Replacements in a minibinder for an ArsR-type protein

The target is an HTH arsR-type domain-containing protein.

Target sequence: MPDPSPEQPLYEIKANLFKALAHPARIRVLEILSTNGEPTAVSELLTATELEPTLLSQHLGVLKRHHVVTGNRTGNAVFYELAHPKISDLLVIARTFLIDTLGAQREQFDAISSLPPVTPR

Starting binder sequence: GREELMEEVRRLGRRVFARKAAEDYEGYSPEAAEETIADSVDDLVHNFAGDEEYLRYLLREFKEYLQ

Here is the predicted structure of the unmutated complex.
């Protein structure tokens, strides 16, 4: 398991965390886990994401390597959950940021689009 | 048997997952992540231990990818 070394500066560790999150499938997995709020079976993640099993397993591995999720084998299944509730908070902050910024951009675009066309002479 | 099939899927799967992890983001060290990669492959095989047809499909796909 790769752990950050004591000599590695925090901004590098933080950058690696964001690299681990930087994939639509990994964001979708985290959203599902955050919404469920409890350990979720891989079979449920497969159904919800519609990913091929090997691809989902690879993404879960990336998240697990960076301590974003934990996996546990129970019976003949594997369950995953967020490693820490702060991950859910991070997703909420990102969503709020996007809503605020995309909303402002759309208002700006809508104002421009409502201008009358230039009438040629 | 099934045990031999599962072990072969694990063996090739570790190689496939290591290569794909390196492609996912530059500078990723599969060697530093070896235990996590092996664990992810073991989870995959564990989830499909009762599905011999799918395990054979995985083996075929992994062999093709590694060529």
């Amino acid at each position: 398991m790769p752990d950050p070394s004591p000599e590695q500066p925090l901004y590098e560790i933080k950058a690696n965390l964001f690299k681990a999150l930087a994939h639509p499938a990994r964001i979708r997995v985290l959203e599902i886990l955050s919404t469920n709020g409890e350990p979720t079976a891989v079979s449920e993640l497969l159904t919800a994401t519609e990913l091929e099993p090997t691809l989902l397993s690879q993404h879960l591995g990336v998240l697990k390597r960076h301590h974003v999720v934990t996996g546990n084998r129970t019976g003949n299944a594997v369950f995953y959950e967020l490693a820490h509730p702060k991950i859910s908070d991070l997703l909420v902050i990102a969503r709020t940021f996007l809503i605020d910024t995309l909303g402002a951009q759309r208002e700006q675009f809508d104002a421009i689009s409502s201008l009358p066309p230039v009438t040629p002479r | 048997g099934r045990e031999e099939l599962m072990e072969e899927v694990r063996r090739l799967g570790r190689r496939v997952f290591a290569r794909k992890a390196a492609e996912d983001y530059e500078g990723y060290s599969p060697e530093a992540a070896e235990e996590t990669i092996a664990d992810s492959v073991d989870d995959l095989v564990h989830n499909f231990a009762g599905d011999e047809e799918y395990l054979r499909y995985l083996l075929r796909e992994f062999k093709e990818y590694l060529q």

Every verdict on binding here comes from a prediction, and the structures too are computed rather than measured.

What happens with Y28P, in a loop of the starting binder? The replacement is predicted to be tolerated. Proline rests against target R65 just as tyrosine does, so this contact does not seem to need an aromatic ring. With nothing gained, the starting sequence remains the working design, from which each mutant is made and against which it is judged.

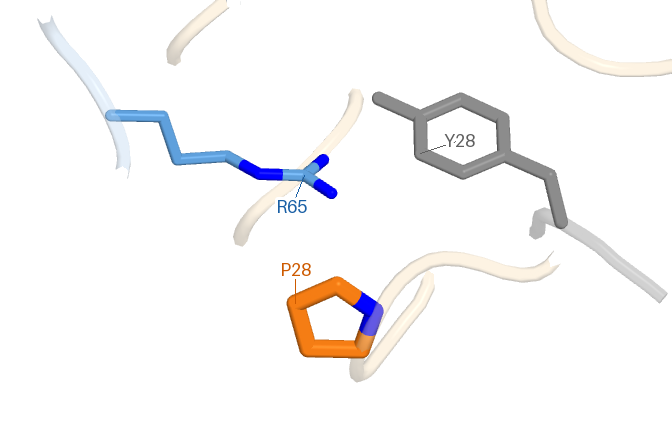
Y28P beside target R65, with the old binder laid onto the new pose, the old side chain in gray, the new one in orange and the target in blue. In every panel, a dashed line is a polar contact in that particular model; the text follows the consensus of the predictions, so the two can differ.

How does the binder fare with M6K in helix 1 and N47L in helix 2? The modelled interaction stays about the same, and neither replacement is kept. Position 6 has no lasting contact with the target as methionine or lysine. Binder N47 lies against target V42 and V78 and hydrogen-bonds to the V78 backbone, whereas leucine, with its nonpolar side chain, retains only the V42 contact.

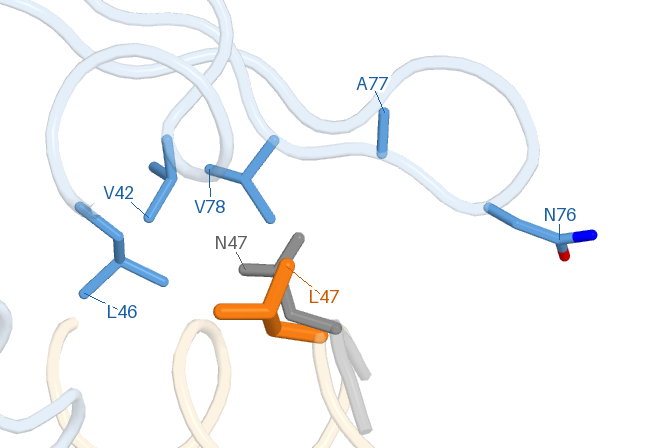
N47L among target V42, L46, N76, A77 and V78.

What about D24S in helix 1 together with Y28R in the loop? This pair is predicted to be tolerated, leaving the working design as it is. Neither aspartate nor serine at position 24 steadily engages the target. Arginine at position 28 gives up the tyrosine's contact with target R65, perhaps because both arginines are positive, and binder L44 loses touch with target T54. These contacts appear dispensable here.

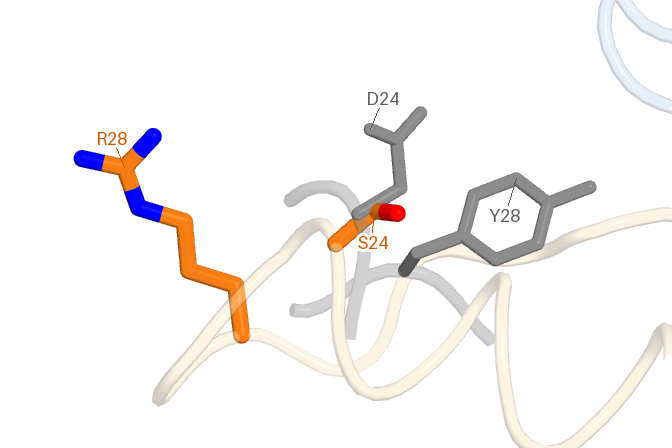
Y28R and D24S, with the old binder laid onto the new pose and no target residue near enough to draw.

What does N47L do alone? It makes little difference to the modelled interaction and is not adopted. Leucine again keeps the contact with target V42 while losing the packing and hydrogen bond at V78. Elsewhere, binder D39 gains a backbone hydrogen bond to target R73. The asparagine's hydrogen bond thus seems either minor or easily compensated.

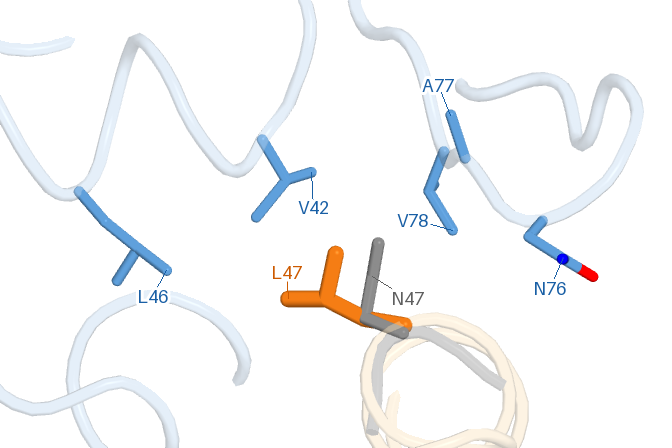
The single replacement N47L near target V42, L46 and V78.

How does F48P in helix 2 turn out? It is predicted to be damaging, and phenylalanine stays. Binder F48 sits against target P53, but the mutant cannot be placed reliably on the target, so its contacts are unknown. Proline removes the aromatic surface and also lacks the backbone amide hydrogen used within a helix, and either could account for the loss.

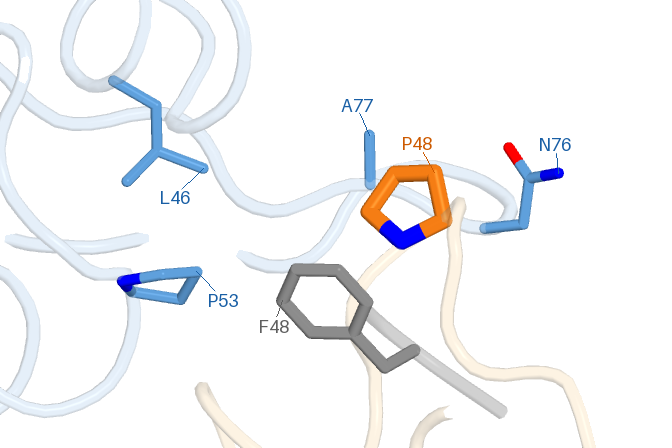
F48P laid onto the earlier design's pose, near target L46, P53, N76 and A77.

What follows from combining L44F and H46L, both in helix 2? The modelled interaction gets weaker, and the pair is dropped. Binder L44 fits against target P53, T54 and S57, while binder H46 touches target R73 and A77 and hydrogen-bonds to the backbone of G75. No dependable arrangement emerges for the mutant. Phenylalanine may crowd its site, and leucine cannot supply the histidine's hydrogen bond, but the effects cannot be separated.

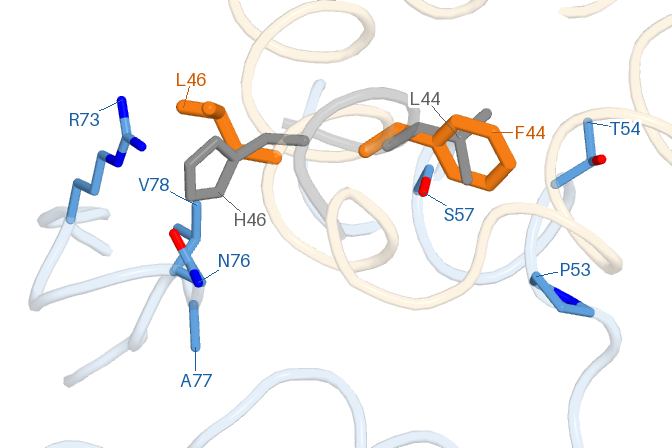
H46L and L44F with target P53, T54, S57, R73 and A77.

What is the effect of Y25L in helix 1? The replacement is predicted to be tolerated, though it is not carried forward. Binder Y25 leans on target V62, whereas the smaller leucine only grazes target K19, R26 and V62. Close packing at this position therefore seems to contribute little.

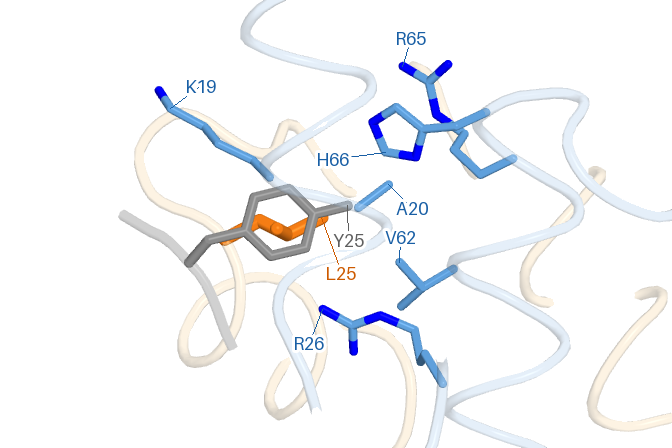
Y25L near target K19, R26, V62, R65 and H66.

And L44T, in helix 2? This mutant is predicted to be damaging, so the working design keeps its leucine. L44 covers target P53, T54 and S57, and with threonine the binder's placement becomes uncertain. Threonine is shorter, more polar and less suited to a helix, so it probably fills the site poorly. As a lone replacement, it shows that position 44 itself matters to the prediction.

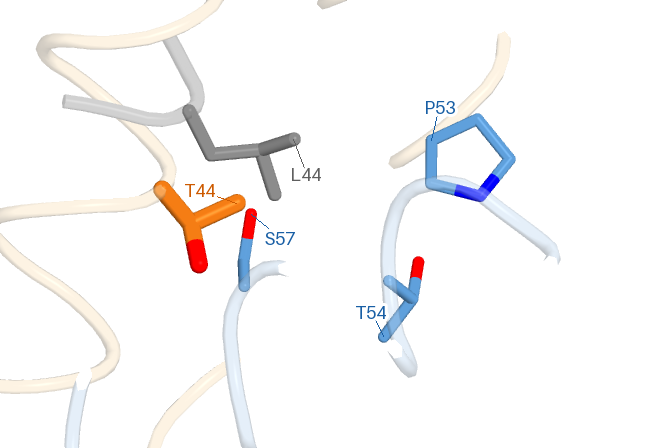
L44T facing target P53, T54 and S57.

What comes of E26Q, in the binder's loop? The modelled interaction gets much stronger, and this mutant becomes the working design. Glutamate only brushes target K19, and glutamine has no persistent partner, so the local contacts do not explain the gain. Elsewhere, binder A21 takes over from K20 in packing against target Q58, binder D24 gains a hydrogen bond to Q58, and binder Y28 meets target P2. A resettling of helix 1 and the loop may be responsible.

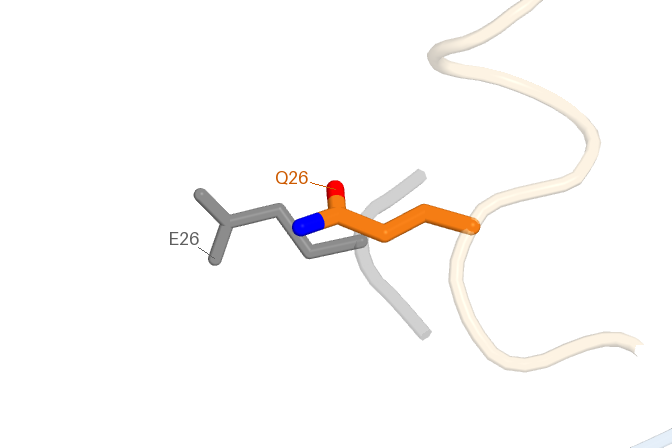
E26Q, with no target residue close enough to be drawn.

How does this design respond to Y28W in the loop plus F62I in helix 3? The pair is predicted to be damaging and is set aside. In the working design, Y28 now touches target P2 and H66 and hydrogen-bonds to H66. Tryptophan spreads across target M1, P2, R65 and H66 but lacks that bond, while isoleucine at position 62 scarcely reaches target T54, against which phenylalanine packs.

Other contacts shift as well. Binder K20 gains a hydrogen bond to target T54, binder T36 moves from target R65 to G61, binder L58 replaces F48 against target P53, and binder A32 leaves target P2. Neither replacement can be blamed alone.

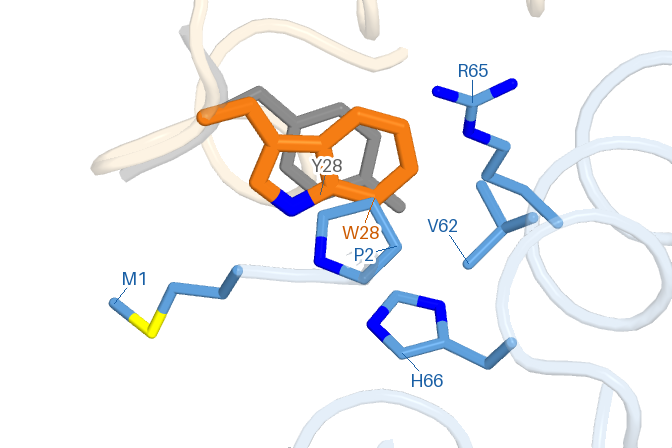
Y28W among target M1, P2, V62, R65 and H66.

What if helix 2 carries both D43E and L44F? The modelled interaction gets far weaker, and both are discarded. Binder D43 forms salt bridges with target K64 and R73, lies against V78 and hydrogen-bonds to Y80, while binder L44 covers target P53, T54 and S57. The mutant has no trustworthy bound structure. Glutamate keeps the charge, but its extra length could upset this polar network, and the bulk of phenylalanine could also be the cause.

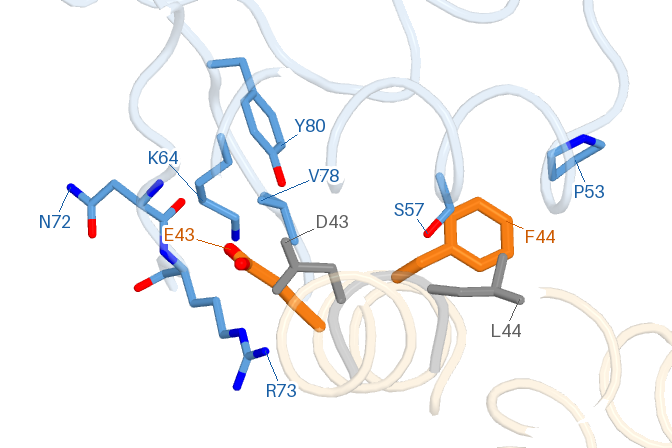
D43E and L44F laid onto the earlier design's pose, near target P53, S57, K64, R73 and Y80.

Where does N47F in helix 2 lead? It is predicted to be damaging, so asparagine remains. In the working design N47 touches target V42, and phenylalanine extends this to target S43 and L46. Binder S40 also gains a hydrogen bond to the backbone of target S57. However, binder D43 loses its packing with target V78, and binder H46 with target A77. Since leucine is tolerated here in the starting design, the likely trouble is a large ring displacing its neighbours.

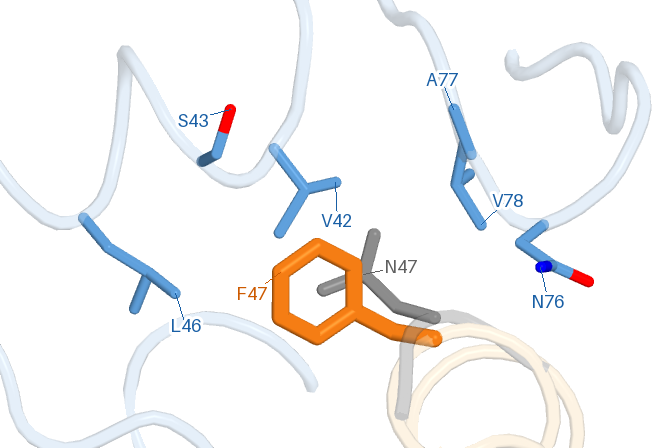
N47F beside target V42, S43, L46, A77 and V78.

What results from L44F in helix 2 with Y54F in helix 3? This combination is predicted to be severely damaging and is not kept. Binder L44 and Y54 both rest on target P53, with L44 also reaching target T54 and S57, and the mutant's position is too uncertain to assign contacts. Every mutant containing L44F has lost ground, which suggests a poor fit for the ring, although it is never tested alone.

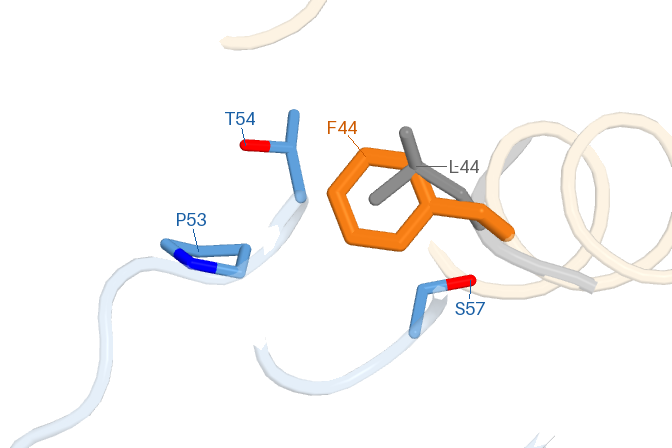
L44F laid onto the earlier design's pose, facing target P53, T54 and S57.

How do E35G and D42N in helix 2 affect the design? The modelled interaction becomes much weaker, and both acidic residues stay. Binder E35 forms a salt bridge with target R65, while binder D42 only skims target R73. The mutant yields no reliable complex. Removing negative charge opposite these arginines may cost attraction, and glycine may also loosen the helix.

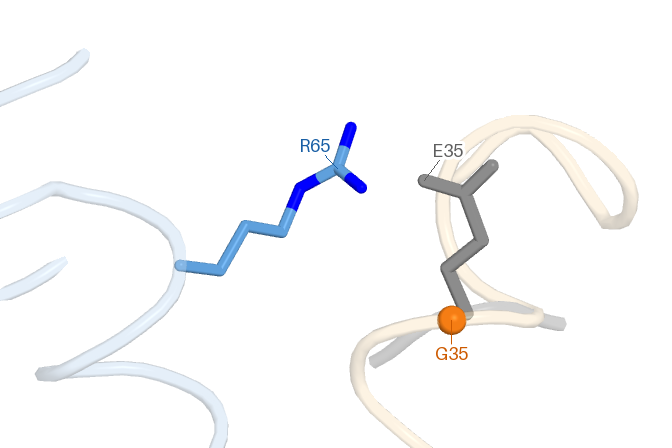
E35G next to target R65.

What about S40A in helix 2 alongside F62Y in helix 3? The pair is predicted to be advantageous, and both enter the working design. Position 40 hydrogen-bonds to target S57 through its backbone, so alanine keeps that bond while generally suiting a helix better. Tyrosine at position 62 preserves the packing against target T54 and adds a hydrogen bond to it, although binder L44 no longer touches T54. Either replacement, or both, could supply the gain.

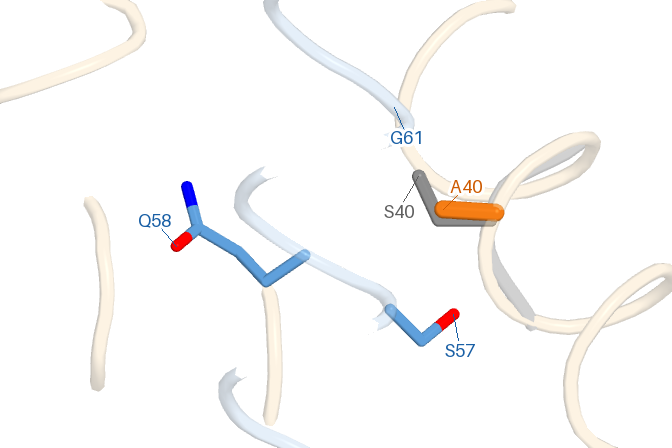
S40A near target S57, Q58 and G61.

What happens when A21F in helix 1 comes with Q26E, restoring the loop's original glutamate? The modelled interaction gets stronger, and both are carried forward. Alanine touches only target Q58, whereas phenylalanine spans target T54, L55 and Q58. Position 26 goes from no lasting contact to a faint one with target M1 and K19. Binder D24 now packs against target Q58 and binder Y28 against target M1, while binder D39 loses its salt bridge with target R73. The ring's broader coverage is a plausible cause, but no mutant isolates it.

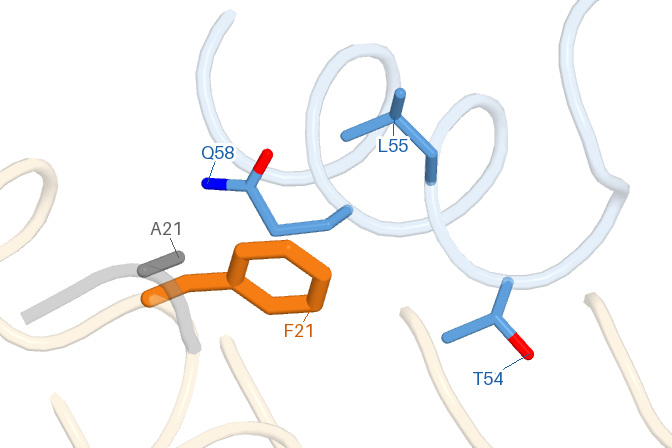
A21F with target T54, L55 and Q58.

How does the binder fare with E35R and L44S in helix 2? The mutant is predicted to be heavily damaging, and the working design stands. Arginine at position 35 turns a salt bridge with target R65 into a close approach of like charges. Serine at position 44 hardly meets target S57, where leucine packs against both P53 and S57. Binder T36 gains a hydrogen bond to target R65, but binder G27 and Y28 lose their hold on target M1. Repulsion and lost packing may both contribute.

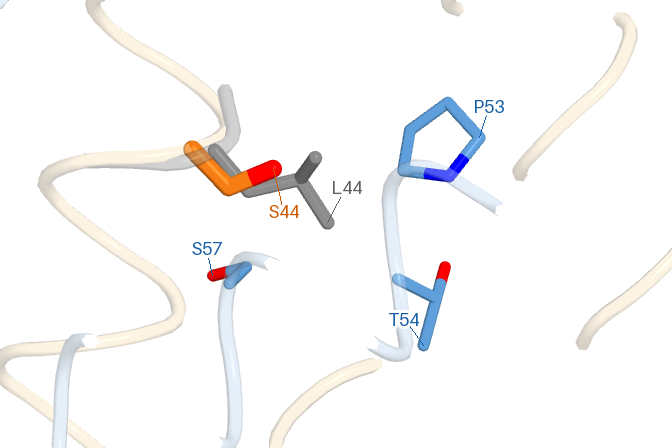
L44S opposite target P53, T54 and S57.

The best design overall is the one reached with A21F and Q26E. It differs from the start by A21F, S40A and F62Y, its modelled interaction is much stronger, and its interface is predicted with confidence.

Final binder sequence: GREELMEEVRRLGRRVFARKFAEDYEGYSPEAAEETIADAVDDLVHNFAGDEEYLRYLLREYKEYLQ

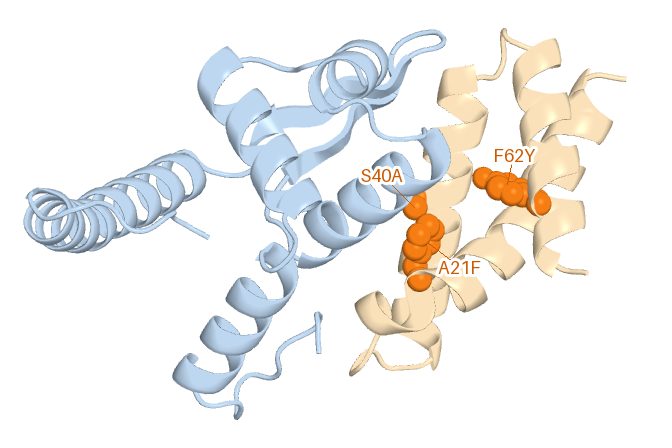
The whole final complex, with the target in pale blue, the binder in pale orange and the side chains that differ from the start as orange spheres.

What, then, does this target want from a binder? The predictions favor nonpolar and aromatic side chains over the target helix running from P53 to Q58. Binder F17, F21, L44, F48 and Y54 provide this cover, and Y62 adds both a ring and a hydrogen bond at target T54, with a small alanine sufficing at position 40. Leucine is the preferred fit at position 44, since every mutant with a smaller polar residue or a larger ring there fares worse, though only threonine is tested alone.

Opposite the target's basic residues, the predictions favor acidic ones along helix 2: binder E35 for target R65, binder D39 for target K64, and binder D43 for target K64 and R73, with a hydrogen bond to Y80. Binder D24 similarly pairs with target R26. Binder Y28 and H46 combine packing with hydrogen bonds, to target H66 and the G75 backbone respectively.

Binder positions 25, 28 and 47 accept some variation in the starting design, but later predictions disfavor phenylalanine at 47 and the pairing of tryptophan at 28 with isoleucine at 62. They also argue against proline at 48 and, on the evidence of paired replacements, against putting glycine in helix 2 or removing, reversing or lengthening its acidic side chains.